# Mutating a nanobody against [ribosomal protein bS18]-alanine N-acetyltransferase

Target, [ribosomal protein bS18]-alanine N-acetyltransferase from Rhodobacterales: MKPEKLANIHAAAFPKGRSWSTAEFRKMQDNPYTYLTTEEHGFAIWRSIANEAELLTIAVHPSQQNRGFGNSLMQNWMAQAAETANTAFLEVATNNASACKLYEKFGFLTVSLRKNYYAIEKGFIHAKLMRARLPFTHIQRAQ

Starting nanobody, numbered sequentially along the chain: DVQLVESGGGLVQPGGSLRLSCAASESIDFFRFLAWYRQGPGEQRELVAVINSSGRAKYADSVKGRFTISRDNAKNMVYLLMSNLRPEDTAVYYCNRFDGEPWGQGTQVTVSS

Folding the sequences together gives this model.
């Protein structure tokens, strides 16, 4: 999938937030430790080194949301990351309830809060740093 | 947003040791990866060492056993201890959030007899 298509999907998926430019996606794809996982109308960009992985962004085109592509992307990128890492991280806006629920379904737990991290039209929103063990098991641990 | 400032470079003889320091303007607790890179004359920038959030490190083969990366989250510092230096270690050394923008000015290390 080319950087232009990634940027188009990302912009469509995040209309009220900062969307990543074509140039930003090109720079990430040139990084030797950055990986792209794709589904029909969505993608995940993640990186891995030193036994840890980090999800940088995940997007499904709005016209194709709620068809299981988000779940499939999570399963696939985390399975690929588990080949080289035992822990995964991500950051998510605290007001993005659907993304938070998706990540929790895949074993992500909040490990810290970063205040006023995401810029919005009238100020900032907090970010959660979340962590999951790899490989992901289908049985979520009660904590 | 975060400024990473490298220091501690200099001229050193082959077989010598040097410790590079990297000061962060903000807490490094949120950085999952912190790394040292180097760029020799006419070369591309290359990864030298990376340290993860739990303190586990990975090294380029050319420096393995001679260099040690460490992080001190309480002081917002990253270090590179270089031992048994060789002329091919001559480069500008950069501290970074693991291939993120922006890059600092770096610190020059010169290994010369």
């Amino acid at each position: 999938m080319k950087p232009e298509k990634l940027a188009n999907i990302h912009a469509a998926a995040f209309p009220k937030g900062r969307s990543w430019s074509t140039a930003e996606f090109r720079k990430m794809q040139d990084n030797p430790y950055t990986y792209l996982t794709t589904e029909e109308h969505g993608f995940a960009i993640w990186r891995s080194i030193a036994n840890e992985a980090e999800l940088l962004t995940i997007a499904v085109h709005p016209s194709q949301q709620n068809r299981g592509f988000g779940n499939s992307l999570m399963q696939n990128w985390m399975a690929q990351a588990a080949e080289t890492a035992n822990t995964a991280f991500l950051e998510v806006a605290t007001n993005n309830a659907s993304a938070c629920k998706l990540y929790e379904k895949f074993g992500f737990l909040t490990v810290s809060l970063r205040k006023n991290y995401y810029a919005i039209e009238k100020g900032f929103i907090h970010a959660k740093l979340m962590r999951a063990r790899l490989p992901f098991t289908h049985i979520q641990r009660a904590q | 947003d975060v400024q990473l400032v490298e220091s501690g470079g200099g001229l050193v003889q082959p077989g010598g040791s040097l410790r590079l320091s990297c000061a962060a303007s903000e807490s490094i607790d949120f950085f999952r990866f912190l790394a040292w890179y180097r760029q020799g004359p006419g070369e591309q920038r290359e990864l030298v060492a990376v340290i993860n959030s739990s303190g586990r490190a990975k090294y380029a083969d050319s420096v393995k056993g001679r260099f040690t990366i460490s992080r001190d989250n309480a002081k917002n510092m990253v270090y590179l201890l270089m031992s048994n230096l060789r002329p091919e270690d001559t480069a500008v050394y950069y501290c970074n959030r693991f291939d993120g923008e922006p890059w600092g000015q770096g610190t020059q290390v010169t290994v010369s007899s």

All structures and effects on binding described here were computed, and none was measured.

## Ser53Gly and Glu101Tyr

Together, Ser53Gly in CDR2 and Glu101Tyr in CDR3 were predicted to boost binding, and the mutant became the working design. Serine's side-chain hydrogen bond to target Glu52 gave way to one from the glycine backbone. Tyr101 rested against target Lys27, where glutamate had formed a salt bridge, and the nanobody's Phe30 gained contact with target Glu91, Ala127 and Lys128. Neither mutation could be credited alone.

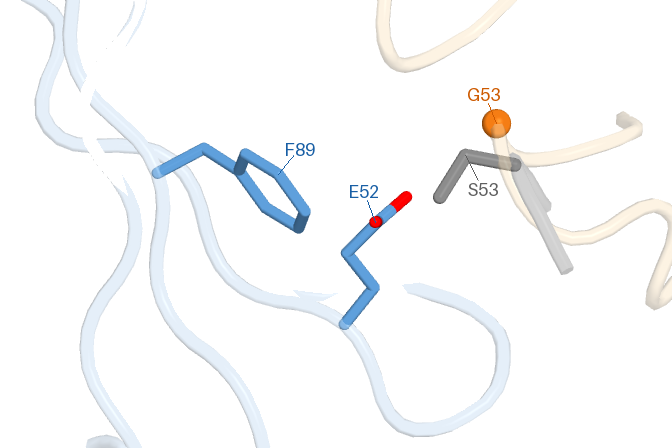
Ser53Gly beside target Glu52 and Phe89, with the old side chain in gray, the new in orange and target residues in blue. Each close-up shows one of several predicted models, with close polar atoms joined by dashes; the text follows the consensus of the predictions, so the two can differ.

## Phe31Ile and Phe33Asp

The CDR1 pair Phe31Ile and Phe33Asp underperformed badly in silico and was dropped. Phe31 had only grazed target Arg114 and Tyr117, whereas Phe33 had lain against Arg47, Ile49 and Glu52. The mutant could not be placed reliably on the target. Replacing a well-seated ring with a negative charge near Glu52 seemed the likelier cause, though the mutations were not separated.

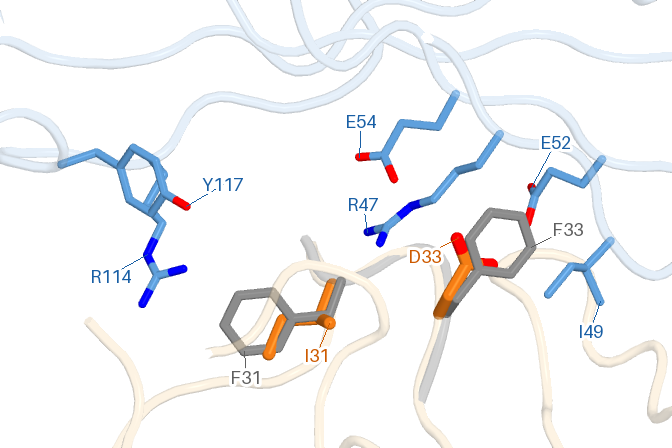
Phe31Ile and Phe33Asp laid onto the earlier design's pose, with target Arg47, Ile49, Glu52, Glu54, Arg114 and Tyr117.

## Val50Leu

Val50Leu, in CDR2, was computed to be unfavorable and was not kept. Valine had made a hydrophobic contact with target Ile49, but with leucine the binding mode became uncertain. Both side chains are nonpolar, so leucine's extra length or different branching may have spoiled a close fit.

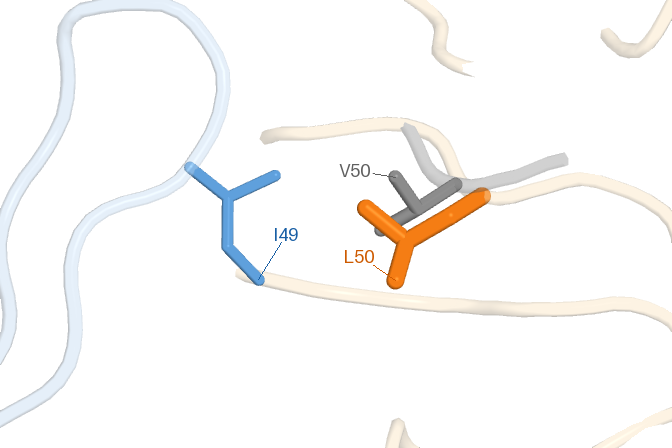
Val50Leu next to target Ile49.

## Gly53Lys

The Gly53Lys mutant was expected to be a much weaker binder, so glycine stayed. Its backbone had hydrogen-bonded to target Glu52. Lysine might seem a natural partner for that glutamate, yet no dependable complex emerged, leaving no contacts to explain the loss.

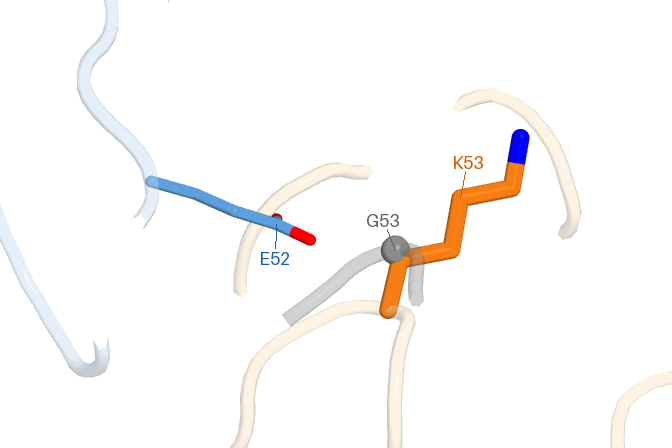
Gly53Lys next to target Glu52.

## Ser27Arg and Arg32Ile

With Ser27Arg and Arg32Ile in CDR1, the mutant outperformed the working design in silico and replaced it. Ile32 gave up arginine's salt bridge to target Glu52 and its contact with Glu54, but stayed against Phe89 and Leu129, a hydrophobic pair that plausibly suited it better. Ser27 had only brushed target Arg114, while Arg27 hydrogen-bonded to it through the backbone, despite the like charges. The nanobody's Phe33 also reached target Ala53 and Glu54. Each mutation's share of the gain was unresolved.

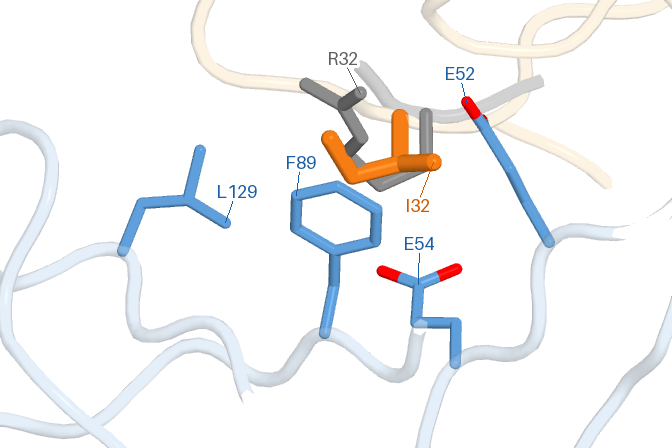
Arg32Ile among target Glu52, Glu54, Phe89 and Leu129.

## Arg27Ser and Tyr101Glu

Restoring two starting residues, through Arg27Ser and Tyr101Glu, was predicted to diminish binding, and the mutant was set aside. Ser27 kept the backbone hydrogen bond to target Arg114. Glu101 regained its salt bridge to target Lys27, whereas Tyr101 had held no consistent contact in the working design. These local changes did not explain the decline, although hydrogen bonds were lost elsewhere, from nanobody Asn52 to the backbone of target Ile49 and from nanobody Arg97 to target Tyr117. Arg27, Tyr101 or both evidently contributed.

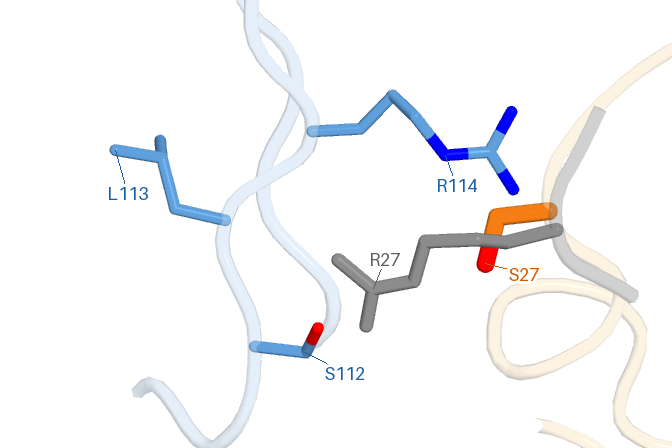
Arg27Ser beside target Ser112, Leu113 and Arg114.

## Gly53Ser

Gly53Ser was computed to be favorable and was carried forward. Serine kept glycine's backbone hydrogen bond to target Glu52 and added one from its hydroxyl, a good partner for a carboxylate. Nearby contacts shifted, with nanobody Asn52 settling against target Ala50 and nanobody Arg56 against target Asn51. This reversal suggested that the first mutant's gain had come from Tyr101, although the surrounding sequence had since changed.

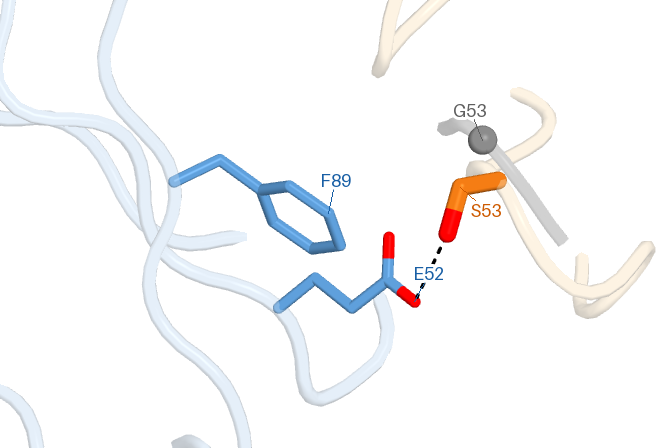
Gly53Ser beside target Glu52 and Phe89.

## Lys58Val

Lys58Val, in CDR2, gave what was expected to be a stronger binder, and it became the working design. Lysine had leaned on target Ile49, and valine touched both Ile49 and Ala50. A compact, uncharged side chain probably matched these nonpolar residues better than a long, charged one. The nanobody's Ile32 also picked up contact with target Glu54.

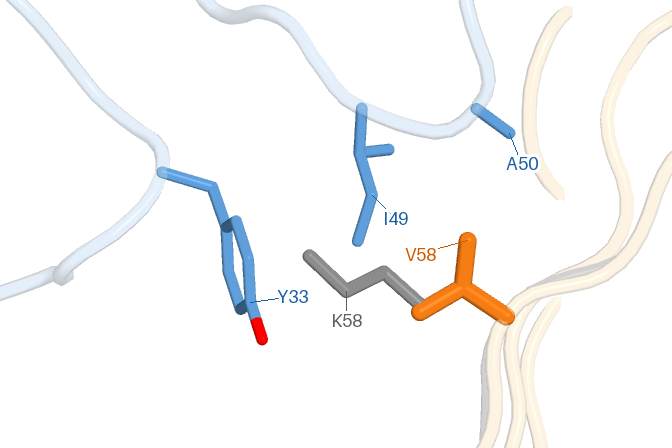
Lys58Val with target Tyr33, Ile49 and Ala50.

## Glu26Gln and Ser53Tyr

Combining Glu26Gln in CDR1 with Ser53Tyr left predicted binding about the same, and neither was adopted. Gln26 lost glutamate's salt bridge to target Arg114 and only skimmed Tyr117. Tyr53 retained the backbone hydrogen bond to target Glu52 and laid its ring against Phe89 and Leu129, while the nanobody's Ser54 began hydrogen-bonding to Glu52. Gains and losses may have canceled, but position 53 could evidently hold a large side chain.

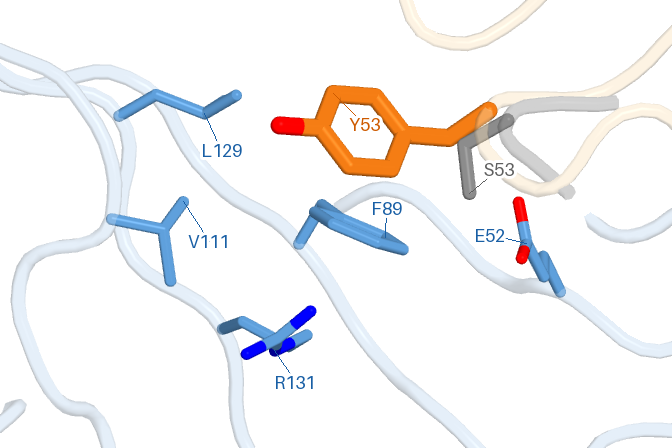
Ser53Tyr with target Glu52, Phe89, Val111, Leu129 and Arg131.

## Arg56Gly

Arg56Gly, in CDR2, was computed to be roughly neutral, and arginine remained. It had lain across target Ala50 and Asn51, while glycine hardly reached Ala50. The nanobody's Asn52 and Val58 also lost their packing against Ala50, but its Phe33 gained target Ala53 and Glu54, and its Asn52 bonded to the Ile49 backbone. The interface appeared able to adjust to the missing side chain.

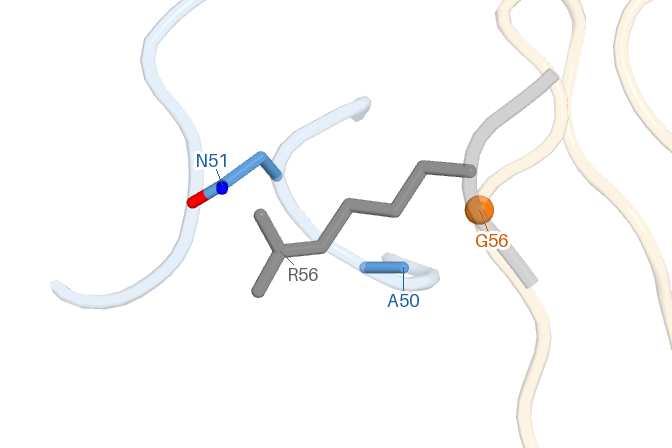
Arg56Gly beside target Ala50 and Asn51.

## Arg56Met

The Arg56Met mutant performed on a par with the working design in silico and was not taken up. Methionine covered target Ala50 and Asn51 as arginine had. Together with the glycine result, this suggested that neither charge nor bulk mattered much here.

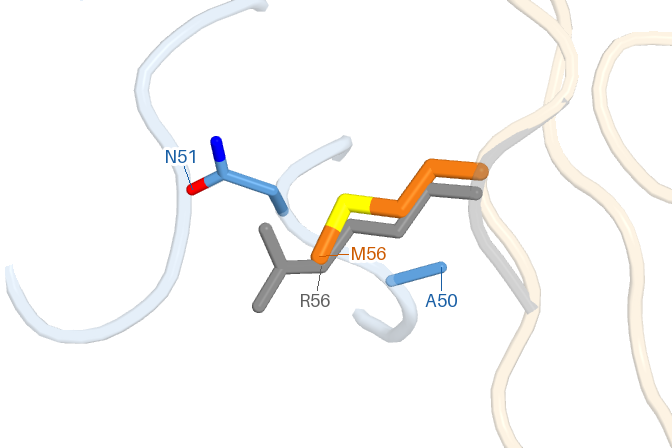
Arg56Met beside target Ala50 and Asn51.

## Asn52Arg

Asn52Arg, in CDR2, was predicted to diminish binding sharply and was discarded. Asparagine had nestled against target Ala50 and Glu52, hydrogen-bonding to the Ala50 backbone. With arginine, the nanobody had no well-defined position on the target. The longer side chain probably could not reproduce that short-range fit, whatever its attraction to the glutamate.

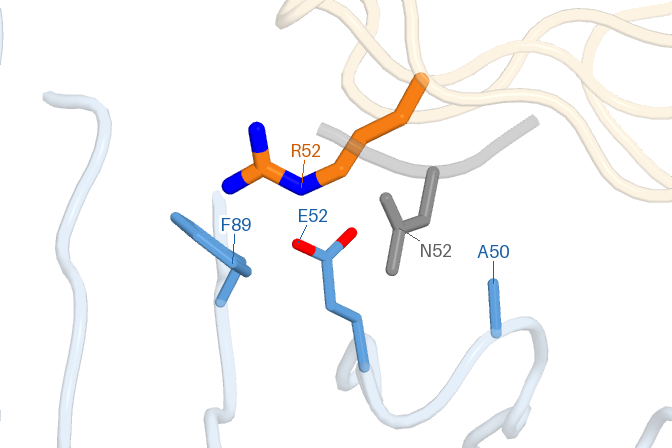
Asn52Arg with target Ala50, Glu52 and Phe89.

## Ser53Pro

Ser53Pro was computed to be strongly unfavorable, so serine was retained. Proline touched target Glu52 and Phe89, but serine's backbone and side-chain hydrogen bonds to Glu52 disappeared. Proline has neither an amide hydrogen nor a hydroxyl, and its ring may also have distorted CDR2. The nanobody's Asn52 and Arg56 lost packing against target Ala50, and its framework Leu47 parted from target Tyr33.

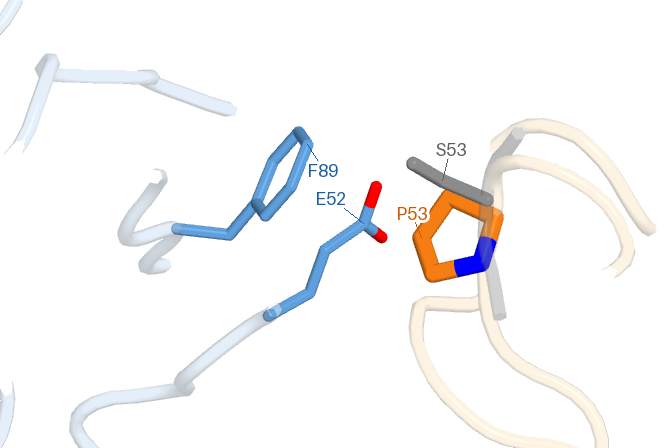
Ser53Pro beside target Glu52 and Phe89.

## Phe33Tyr

Phe33Tyr underperformed in silico and was not kept. The ring still met target Arg47, Ile49 and Glu52, and the new hydroxyl hydrogen-bonded to the backbone of Ile49 and Glu52, while the nanobody's Ile32 lost contact with target Glu54. The added bonds may not have repaid the cost of stripping water from the hydroxyl and fitting it in.

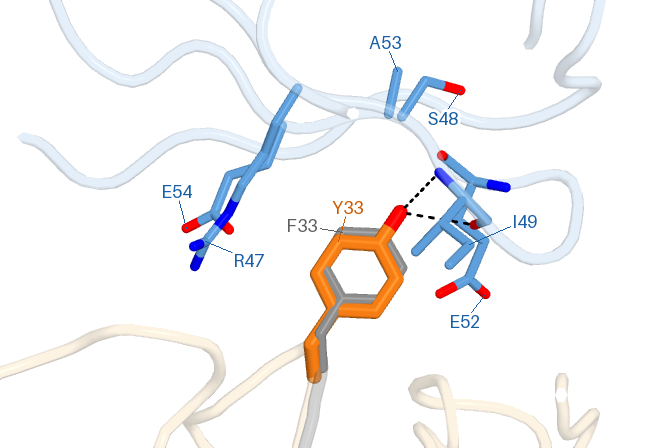
Phe33Tyr with target Arg47, Ser48, Ile49, Glu52, Ala53 and Glu54.

## Phe33Gly

A far weaker binder was expected from Phe33Gly, and the working design stood. Glycine kept none of phenylalanine's contacts with target Arg47, Ile49 and Glu52, and the nanobody's Val58 lost hold of Ile49 as well. The ring therefore seemed both to fill this site and to steady neighboring contacts.

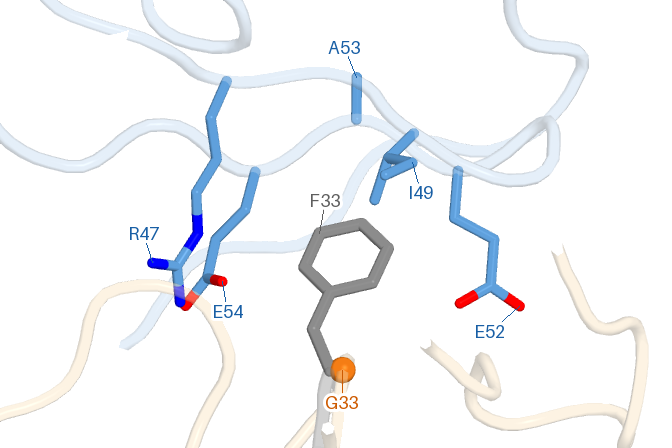
Phe33Gly with target Arg47, Ile49, Glu52, Ala53 and Glu54.

## The final design and what the target favored

The best design was the one reached with Lys58Val. It differed from the start by Ser27Arg, Arg32Ile, Lys58Val and Glu101Tyr, and was predicted to bind far better, with a confidently modeled interface.

Final nanobody: DVQLVESGGGLVQPGGSLRLSCAASERIDFFIFLAWYRQGPGEQRELVAVINSSGRAVYADSVKGRFTISRDNAKNMVYLLMSNLRPEDTAVYYCNRFDGYPWGQGTQVTVSS

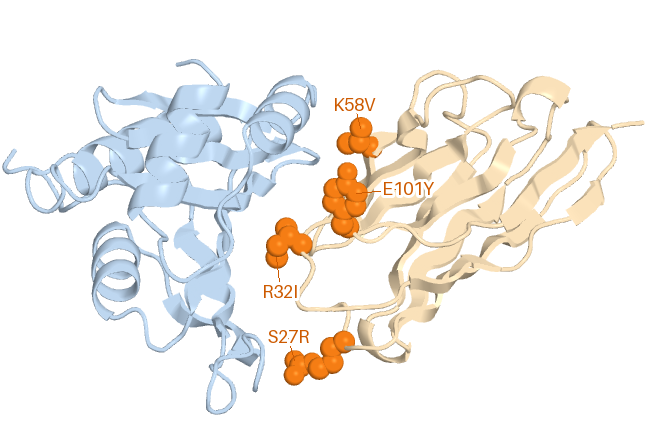
The final complex, with the target in pale blue, the nanobody in pale orange and side chains that differ from the start as orange spheres.

The predictions favored well-fitted nonpolar side chains around target Ile49, on a strand. Nanobody position 33 did best as phenylalanine, position 50 preferred valine to leucine, and position 58 preferred valine to lysine. The nanobody's Phe98, never mutated, lay against the same Ile49 along with target Tyr33 and Arg47. Ile32 covered target Phe89 and Leu129, though it was introduced only alongside Arg27.

Along target Ala50 to Glu52, the predictions favored small polar residues, with Asn52 of the nanobody bonding to the Ala50 backbone and Ser53 to Glu52. Position 56 was permissive. Elsewhere, nanobody Phe30 covered target Ser112 to Arg114, Glu26 paired with Arg114, Asp99 bonded to Asn31 and Tyr101 to Lys27, although none was tested alone. Arg27 and Tyr101 were best retained together.

The predictions argued against removing or hydroxylating the nanobody's Phe33 ring, lengthening its Val50, or placing arginine at its position 52 or lysine or proline at 53. An opposite charge or an extra hydrogen bond did not by itself improve predicted binding, and close fit appeared to matter more.